Mutations at the interface between an antibody Fv and Bacillus subtilis YdbC

The surface covered by the binder lay on YdbC, an uncharacterized protein of Bacillus subtilis. It consisted mainly of a helical stretch rich in acidic residues, bordered by parts of the neighbouring strands and loops. All structures and effects on binding described here came from computation rather than experiment.

Target sequence: MLIKKMICEVDAANAEAFAKAQSQWEALSHISGFIKQAGGWRKTIDEPLTAEIISVWENREAYDHFMENEHDSIYEENDQKAVILSIEVTVYEEDKPFVHDLLHNPDIRYEPNWTVLKA

Starting antibody Fv: VH: QVQLVQSGAEVKKPGSSVKVSCKASGYNITEYSINWVRQAPGQGLEYLGIIAFEDGETNYNEKFKGRVTITADKSTSTAYMELSSLRSEDTAVYYCARSYYRPGYPTYALLVWGQGTMVTVSS VL: DVVMTQSPLSLPVTLGQPASISCRSSQSLLGSNGYTYLYWFQQRPGQSPRRLIYQASYRDSGVPDRFSGSGSGTDFTLKISRVEAEDVGVYYCMQGLEFPVTFGQGTKLEIK

Computed backbone of the complex, before any changes:
Amino acid sequence: MLIKKMICEVDAANAEAFAKAQSQWEALSHISGFIKQAGGWRKTIDEPLTAEIISVWENREAYDHFMENEHDSIYEENDQKAVILSIEVTVYEEDKPFVHDLLHNPDIRYEPNWTVLKA
Amino acid sequence: QVQLVQSGAEVKKPGSSVKVSCKASGYNITEYSINWVRQAPGQGLEYLGIIAFEDGETNYNEKFKGRVTITADKSTSTAYMELSSLRSEDTAVYYCARSYYRPGYPTYALLVWGQGTMVTVSS
Amino acid sequence: DVVMTQSPLSLPVTLGQPASISCRSSQSLLGSNGYTYLYWFQQRPGQSPRRLIYQASYRDSGVPDRFSGSGSGTDFTLKISRVEAEDVGVYYCMQGLEFPVTFGQGTKLEIK
């Protein structure tokens, strides 16, 4: 399986706007090869706030096709970049048995509205 | 909004060089490459080459290898194409276009284009 | 290099009538992943190219549904079901499977 991990730094003043934009990825549920996306806030008191988002794909080819052809229309509609101070993106392969732990990190306070499941 | 903005028109003499800029905005540039394409007046599209912002990896169309240099400055989100030893046949509109970057395996779907830069080579 | 051959190169069409543009590649554009790396672009007079179709048959966001792409392997077609005045311009096929990227010669669509 292919994992995309996103670590976003967000000013506390923009946390609500970021959460709204991050909740608007429902179109992913219909994308070929998409499996699940989930995320939340790190359980720290430090500023700026840190959001972590994990997106799970069947394979590299499905993810690449999505990024090349289908990502921009969702991304532009969400206006998400305007409220992110910095973003770190890591893309890697992971075996299916270990994916559960990536989506259940005890250091993350998960936001239910950021969860997208394959339709 | 995802946008590529290019430098203004240039008039050059044969034998000189031109450097066209392409400033990217509105997206995470480390996930994408910049491609360069040209179009002579009344003619079709011709591909020059590609650069990735993340690692500076380039590839050039063999037709232009030795005359074209593509560079990128991640800190300013700007890619550059320099064409040397200019001839009248190099008179064209030069476009930058974005594609998704996969390390070692660039893709070439070219969804987002700059506005174009006219380069005129005349004596 | 992969050679892309378009037909016709000039296409005069009556408003409201269909139009069809053929593109042939010198080799299959089907990747090992099952995707077809064939794209269609529209270039209106004085503008940058605009992508219309990706993966041979999928319309990009904002492209009118009167545009459709079809084909597989080496033979591809762009169709416009009812030509409108705003469709005037040059249409290009492009392959994105093999470096360097290559384009067809272009098809100039005009209202007659």

Binder residues carry the prefix H: for the heavy chain or L: for the light chain, and unprefixed residues belong to the target. Numbering is sequential along each chain and follows no antibody scheme. Each mutant was made from the running best, initially the starting Fv, which could not be placed on the target with confidence.

(1) Mutating H:Tyr100 to Asn and H:Thr107 to His was expected to make binding neither stronger nor weaker. Both positions lay in CDR-H3, the third binding loop of the heavy chain. The mutant was placed as uncertainly as its parent, so there were no reliable contacts to compare, and the starting Fv was retained.

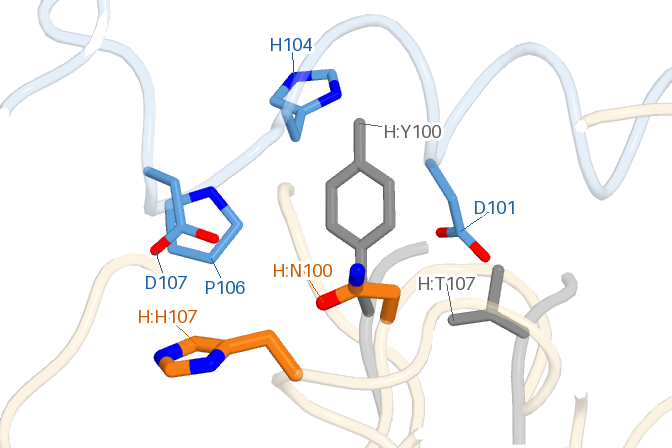
H:Tyr100 to Asn and H:Thr107 to His, with the old binder laid onto the new pose, old side chains in gray, new ones in orange, and target Asp101, His104, Pro106 and Asp107 in blue. Here and below, any dashes link polar atoms that lie close in one sampled model; only those that persist from model to model count as bonds in the text.

(2) From what the model indicated, H:Ala109 to Ser with L:Tyr58 to Asn likely enhanced binding greatly. A credible pose emerged, in which H:Ser109 in CDR-H3 rested against Glu68 and hydrogen-bonded to its backbone, while L:Asn58 in CDR-L2 made no consistent contact. Serine adds a hydroxyl with little bulk, which may suit a close approach to this helix, but neither mutation was tested alone. Both were carried forward.

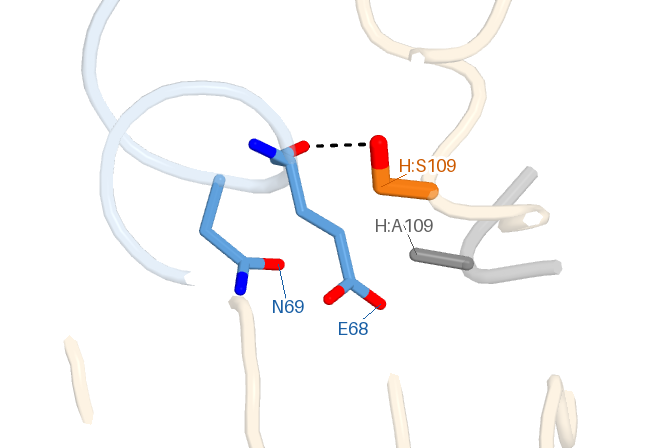
H:Ala109 to Ser, with target Glu68 and Asn69.

(3) For H:Tyr100 to Arg with H:Leu111 to Gln, the direction of predicted binding was steeply downward. H:Tyr100 had lain against Tyr63, Asp64, Met67 and Glu68 and hydrogen-bonded to Asp64, while H:Leu111, also in CDR-H3, had covered Asp72 and Ser73. The mutant could no longer be positioned reliably and was discarded. Even on an acidic surface, added positive charge apparently did not make up for the aromatic and aliphatic packing.

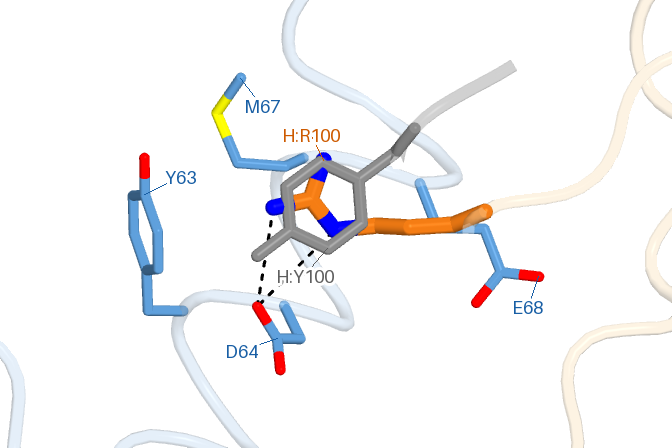
H:Tyr100 to Arg, with target Tyr63, Asp64, Met67 and Glu68.

(4) Against the running best, H:Pro106 to Phe was about equivalent in computed binding. Neither residue engaged the target steadily from this CDR-H3 position, so the aromatic ring presumably had nothing to pack against. Contacts shifted elsewhere, including a new hydrogen bond from L:Tyr39 to Asn69, without net benefit. The proline was kept.

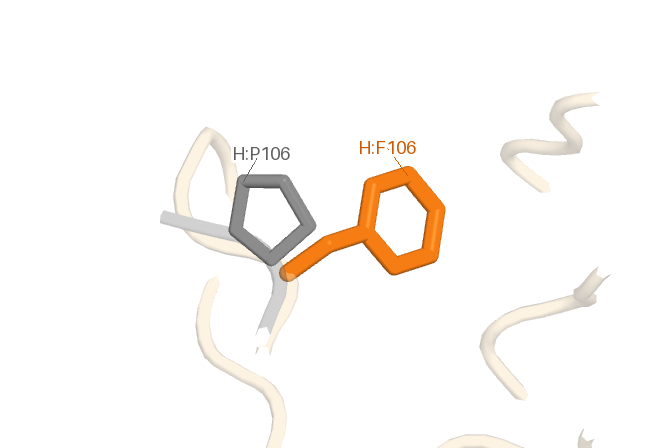
H:Pro106 to Phe, with no target residue near enough to be drawn.

(5) According to the prediction, H:Leu111 to Gln alone made the binder worse at holding the target. Glutamine still met Asp72 but lost Ser73, and the hydrogen bond from H:Glu31 to Tyr63 disappeared amid other shifts. A flexible amide that found no hydrogen-bonding partner on the target may have been a poor substitute, and leucine stayed. The loss was smaller than in mutant 3, suggesting that H:Tyr100 to Arg had added harm of its own.

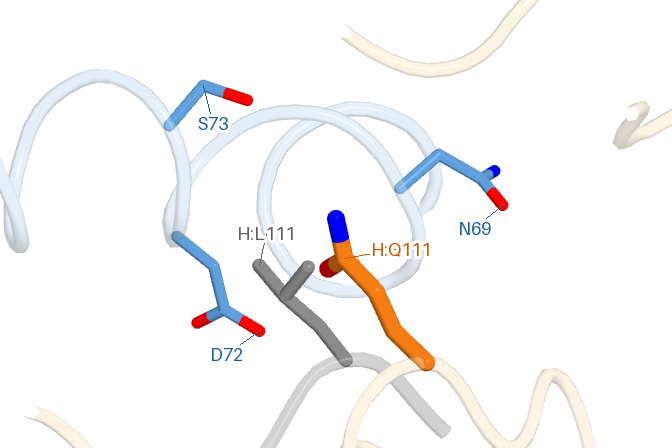
H:Leu111 to Gln, with target Asn69, Asp72 and Ser73.

(6) For H:Asn28 to Ile, the predicted outcome was a slight gain of affinity. This CDR-H1 residue moved its contact from Val89 to Ile87, a nonpolar strand residue that plausibly suited a branched hydrocarbon. Elsewhere, H:Val2 gained packing and a backbone hydrogen bond with Glu76, although the bonds from H:Glu31 to Tyr63 and L:Ser61 to Glu77 were lost. The mutant became the running best.

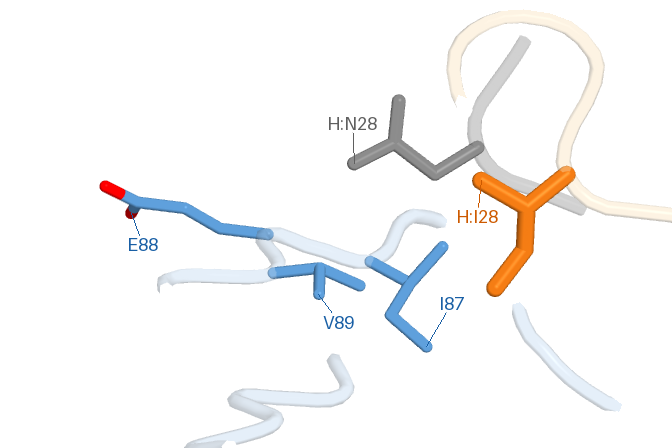
H:Asn28 to Ile, with target Ile87, Glu88 and Val89.

(7) There was reason to expect that H:Ile29 to Val with L:Asp60 to Ser left binding about where it was. The heavy-chain position had no persistent contact in either form, and L:Asp60 had only grazed Asn69, a contact that serine did not maintain. H:Ser109 lost its bond to the Glu68 backbone at no evident cost, so that bond alone seemed unlikely to explain mutant 2. Neither mutation was adopted.

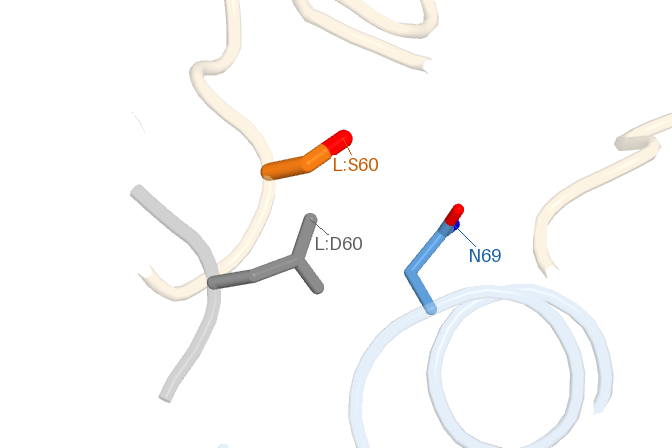
L:Asp60 to Ser, with target Asn69.

(8) In the model, H:Ser33 to Ala likely diminished binding. Neither side chain made lasting contact with the target, so direct interactions did not explain the result. Hydrogen bonds were lost elsewhere, from the backbones of H:Val2 and H:Gly26 to Glu76 and Tyr75 respectively, and from L:Arg51 to the Asn69 backbone, although H:Glu31 regained its bond to Tyr63. The serine may have helped to shape CDR-H1, and it was retained.

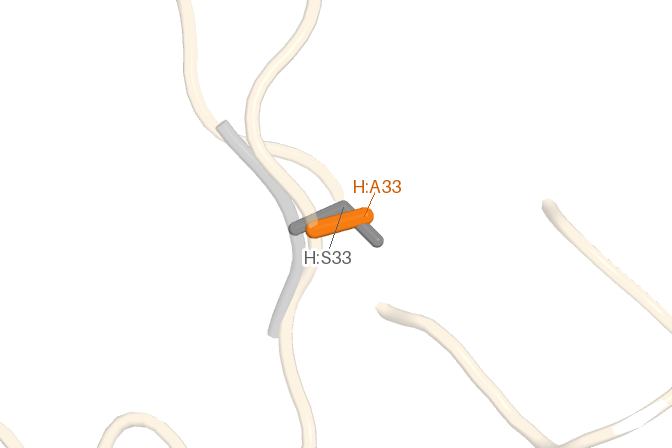
H:Ser33 to Ala, with no target residue within drawing distance.

(9) With H:Leu111 to Pro, predicted binding moved in neither direction to any clear degree. Leucine had pressed against Asp72, whereas proline merely brushed Glu68 and Asp72. New contacts, including H:Tyr32 with Met67 and a hydrogen bond from H:Thr107 to Glu68, may have compensated. The backbone bonds of H:Val2 and H:Gly26 vanished here too, which weakened them as an explanation for mutant 8. The running best was unchanged.

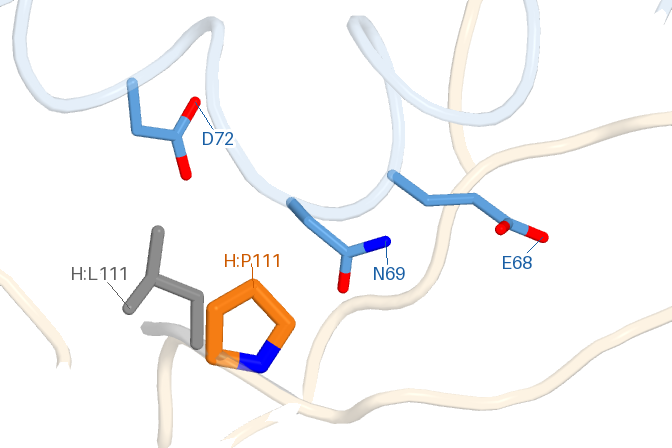
H:Leu111 to Pro, with target Glu68, Asn69 and Asp72.

(10) Compared with the running best, H:Thr107 to Ala with L:Tyr39 to Asn gave far weaker modelled binding. Both original residues had converged on Glu68, the threonine by packing and the CDR-L1 tyrosine by a hydrogen bond. With both shortened, no dependable pose remained. The hold on Glu68 therefore seemed important, although the share of each mutation was unresolved, and the pair was dropped.

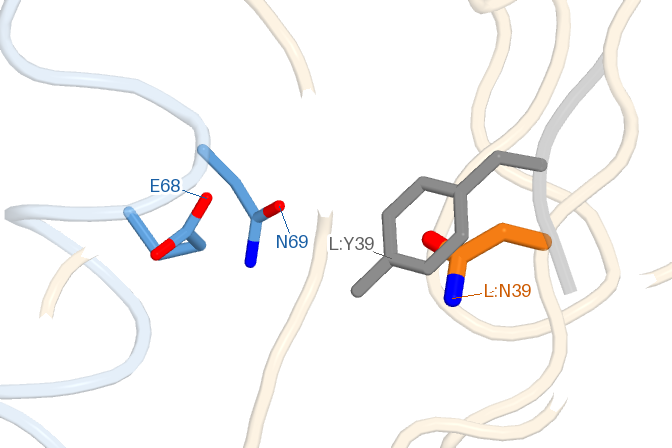
L:Tyr39 to Asn, with target Glu68 and Asn69.

(11) By the prediction, H:Ser109 to Asp with L:Ser61 to Thr left the binder less able to hold the target. H:Asp109 still lay against Glu68 but lacked the hydrogen bond to its backbone, while L:Thr61 skimmed Ser73 just as serine had. Repulsion between the new carboxylate and Glu68 was a plausible cause, though the aspartate was not tested alone and contacts near the heavy-chain N-terminus also changed. Neither mutation was kept.

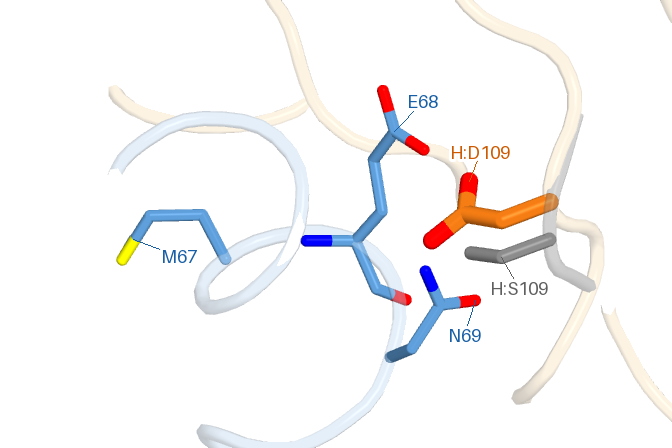
H:Ser109 to Asp, with target Met67, Glu68 and Asn69.

(12) The predicted outcome of H:Gly26 to Tyr with H:Arg102 to Asp was a large loss of affinity. H:Arg102 in CDR-H3 had formed a salt bridge with Asp64, despite the like charge of nearby Arg60, and the H:Gly26 backbone had bonded to Tyr75. The mutant had no trustworthy placement and was set aside. Charge reversal could have repelled Asp64, and replacing glycine could have distorted CDR-H1, but the two effects could not be separated.

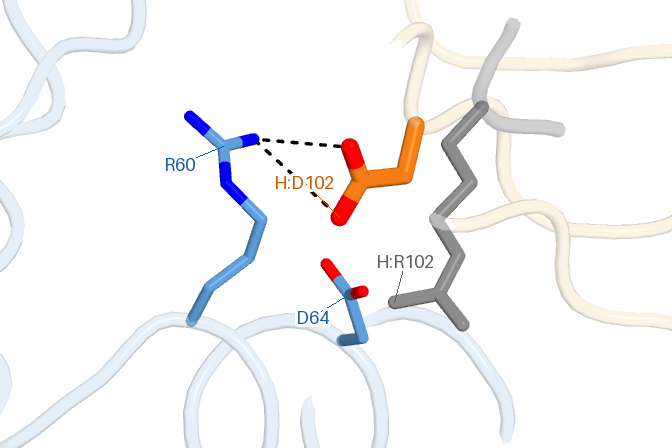
H:Arg102 to Asp, with target Arg60 and Asp64.

(13) L:Gln55 to Tyr could be expected to make binding neither appreciably stronger nor weaker. The CDR-L2 glutamine had hydrogen-bonded to His65, whereas tyrosine leaned on His65 and bonded to Glu68. One polar contact thus replaced another, and heavy-chain gains at Met67 and Val89 appeared to balance losses at Asp64 and Tyr75. The glutamine remained.

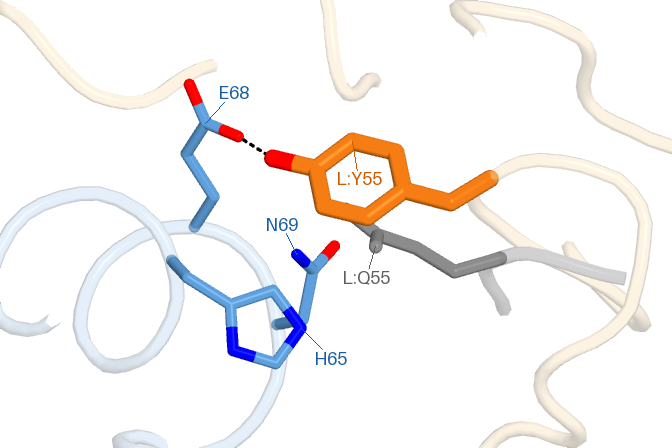
L:Gln55 to Tyr, with target His65, Glu68 and Asn69.

(14) Judging from the model, H:Leu111 to Tyr likely enhanced binding. Leucine had reached only Asp72 in the running best, but tyrosine extended along Asp72, Ser73 and Glu76 and hydrogen-bonded to Glu76. H:Ser109 gained a bond to Asn69 and H:Glu31 one to Tyr63, while H:Val2 released Glu76 and H:Tyr32 lost its bond to His71. A rigid ring tipped with a hydroxyl probably offered a combination of reach and polarity that leucine, glutamine and proline lacked. This mutant became the running best.

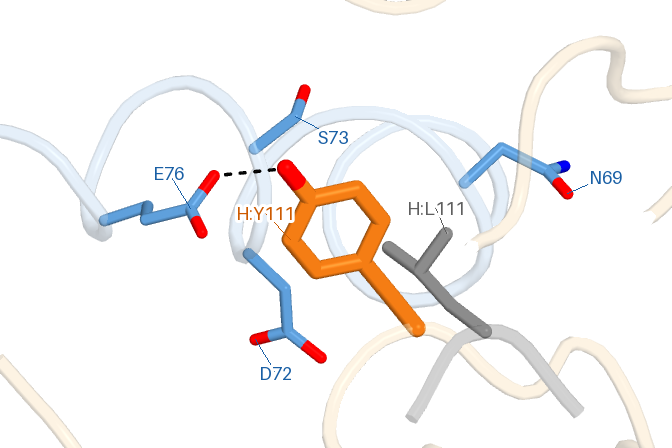
H:Leu111 to Tyr, with target Asn69, Asp72, Ser73 and Glu76.

(15) For H:Ser109 to Lys, computed binding went sharply downward. Serine had nestled against Glu68 and bonded to Asn69, and with lysine the complex could not be modelled confidently. Since the mutant carrying aspartate here had also lost ground, charge alone seemed an inadequate explanation. The position more probably had room only for a small, uncharged side chain, and serine was kept.

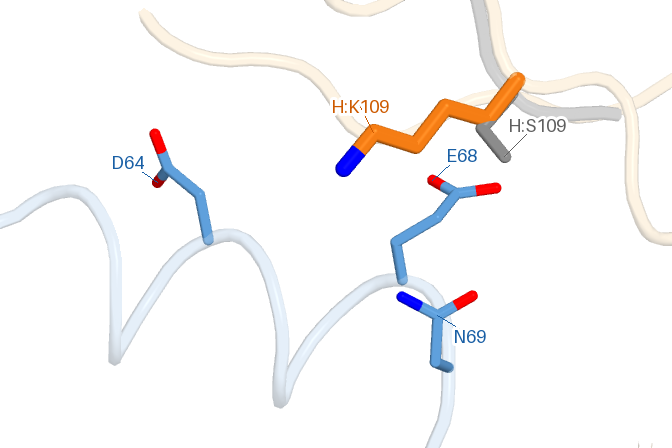
H:Ser109 to Lys, with the old binder laid onto the new pose beside target Asp64, Glu68 and Asn69.

(16) Set against the running best, L:Tyr35 to Ser was roughly equivalent in predicted binding. The CDR-L1 tyrosine had rested on His65, and serine made no regular contact in its place. Either that packing contributed little, or new contacts between H:Ile28 and Lys81 offset its loss. The mutation was not carried forward.

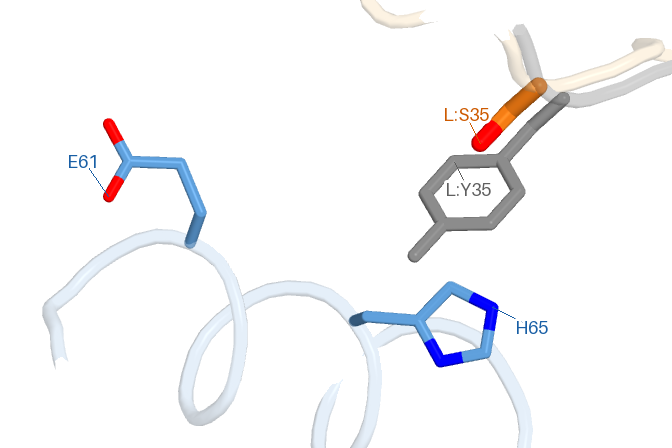
L:Tyr35 to Ser, with target Glu61 and His65.

The best design overall was mutant 14, which combined H:Asn28 to Ile, H:Ala109 to Ser, H:Leu111 to Tyr and L:Tyr58 to Asn. Its predicted binding was far better than that of the starting Fv, although its interface was modelled with only moderate confidence.

Final design: VH: QVQLVQSGAEVKKPGSSVKVSCKASGYIITEYSINWVRQAPGQGLEYLGIIAFEDGETNYNEKFKGRVTITADKSTSTAYMELSSLRSEDTAVYYCARSYYRPGYPTYSLYVWGQGTMVTVSS VL: DVVMTQSPLSLPVTLGQPASISCRSSQSLLGSNGYTYLYWFQQRPGQSPRRLIYQASNRDSGVPDRFSGSGSGTDFTLKISRVEAEDVGVYYCMQGLEFPVTFGQGTKLEIK

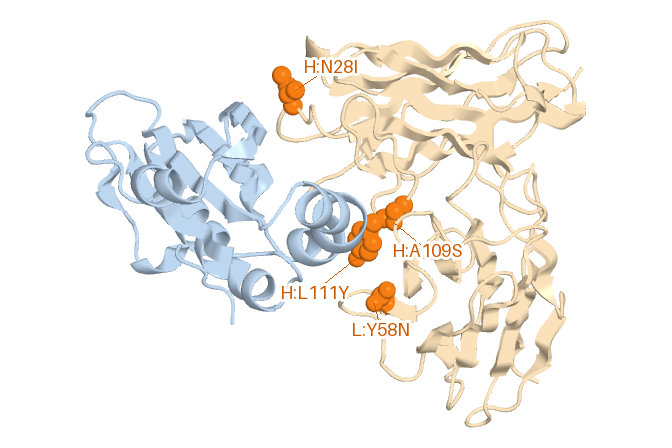
The whole final complex, with the target in pale blue, the binder in pale orange and the side chains that differ from the start as orange spheres.

Taken together, the predictions favored a binder that laid CDR-H3 along the acidic helical surface from Asp64 to Glu76. Tyrosines that both packed and hydrogen-bonded suited either end, H:Tyr100 at Asp64 and H:Tyr111 at Glu76, with the small, neutral H:Ser109 against Glu68 and Asn69 between them. H:Arg98 and H:Arg102 supplied salt bridges to Asp72 and Asp64. Around this core, H:Tyr27 lay on Lys81, Ile84 and Ile87, H:Glu31 paired with Lys4, and L:Arg51, L:Tyr54 and L:Gln55 bonded to Asn69, Glu70 and His65 respectively, although most of these residues were never varied. The nonpolar H:Ile28 was slightly preferred to asparagine, while H:Pro106, L:Tyr35 and L:Gln55 each tolerated the one replacement tried.

The predictions disfavored a long or charged residue in place of H:Ser109, glutamine in place of H:Leu111, and removal of the H:Ser33 hydroxyl. On the less certain evidence of paired mutations, they also argued against replacing H:Tyr100, reversing the charge of H:Arg102 while enlarging H:Gly26, and shortening H:Thr107 and L:Tyr39 together. Acidic as this surface was, neither mutant that introduced a basic residue benefited, and the predictions instead favored side chains that fitted closely against the helix and offered it a hydrogen bond.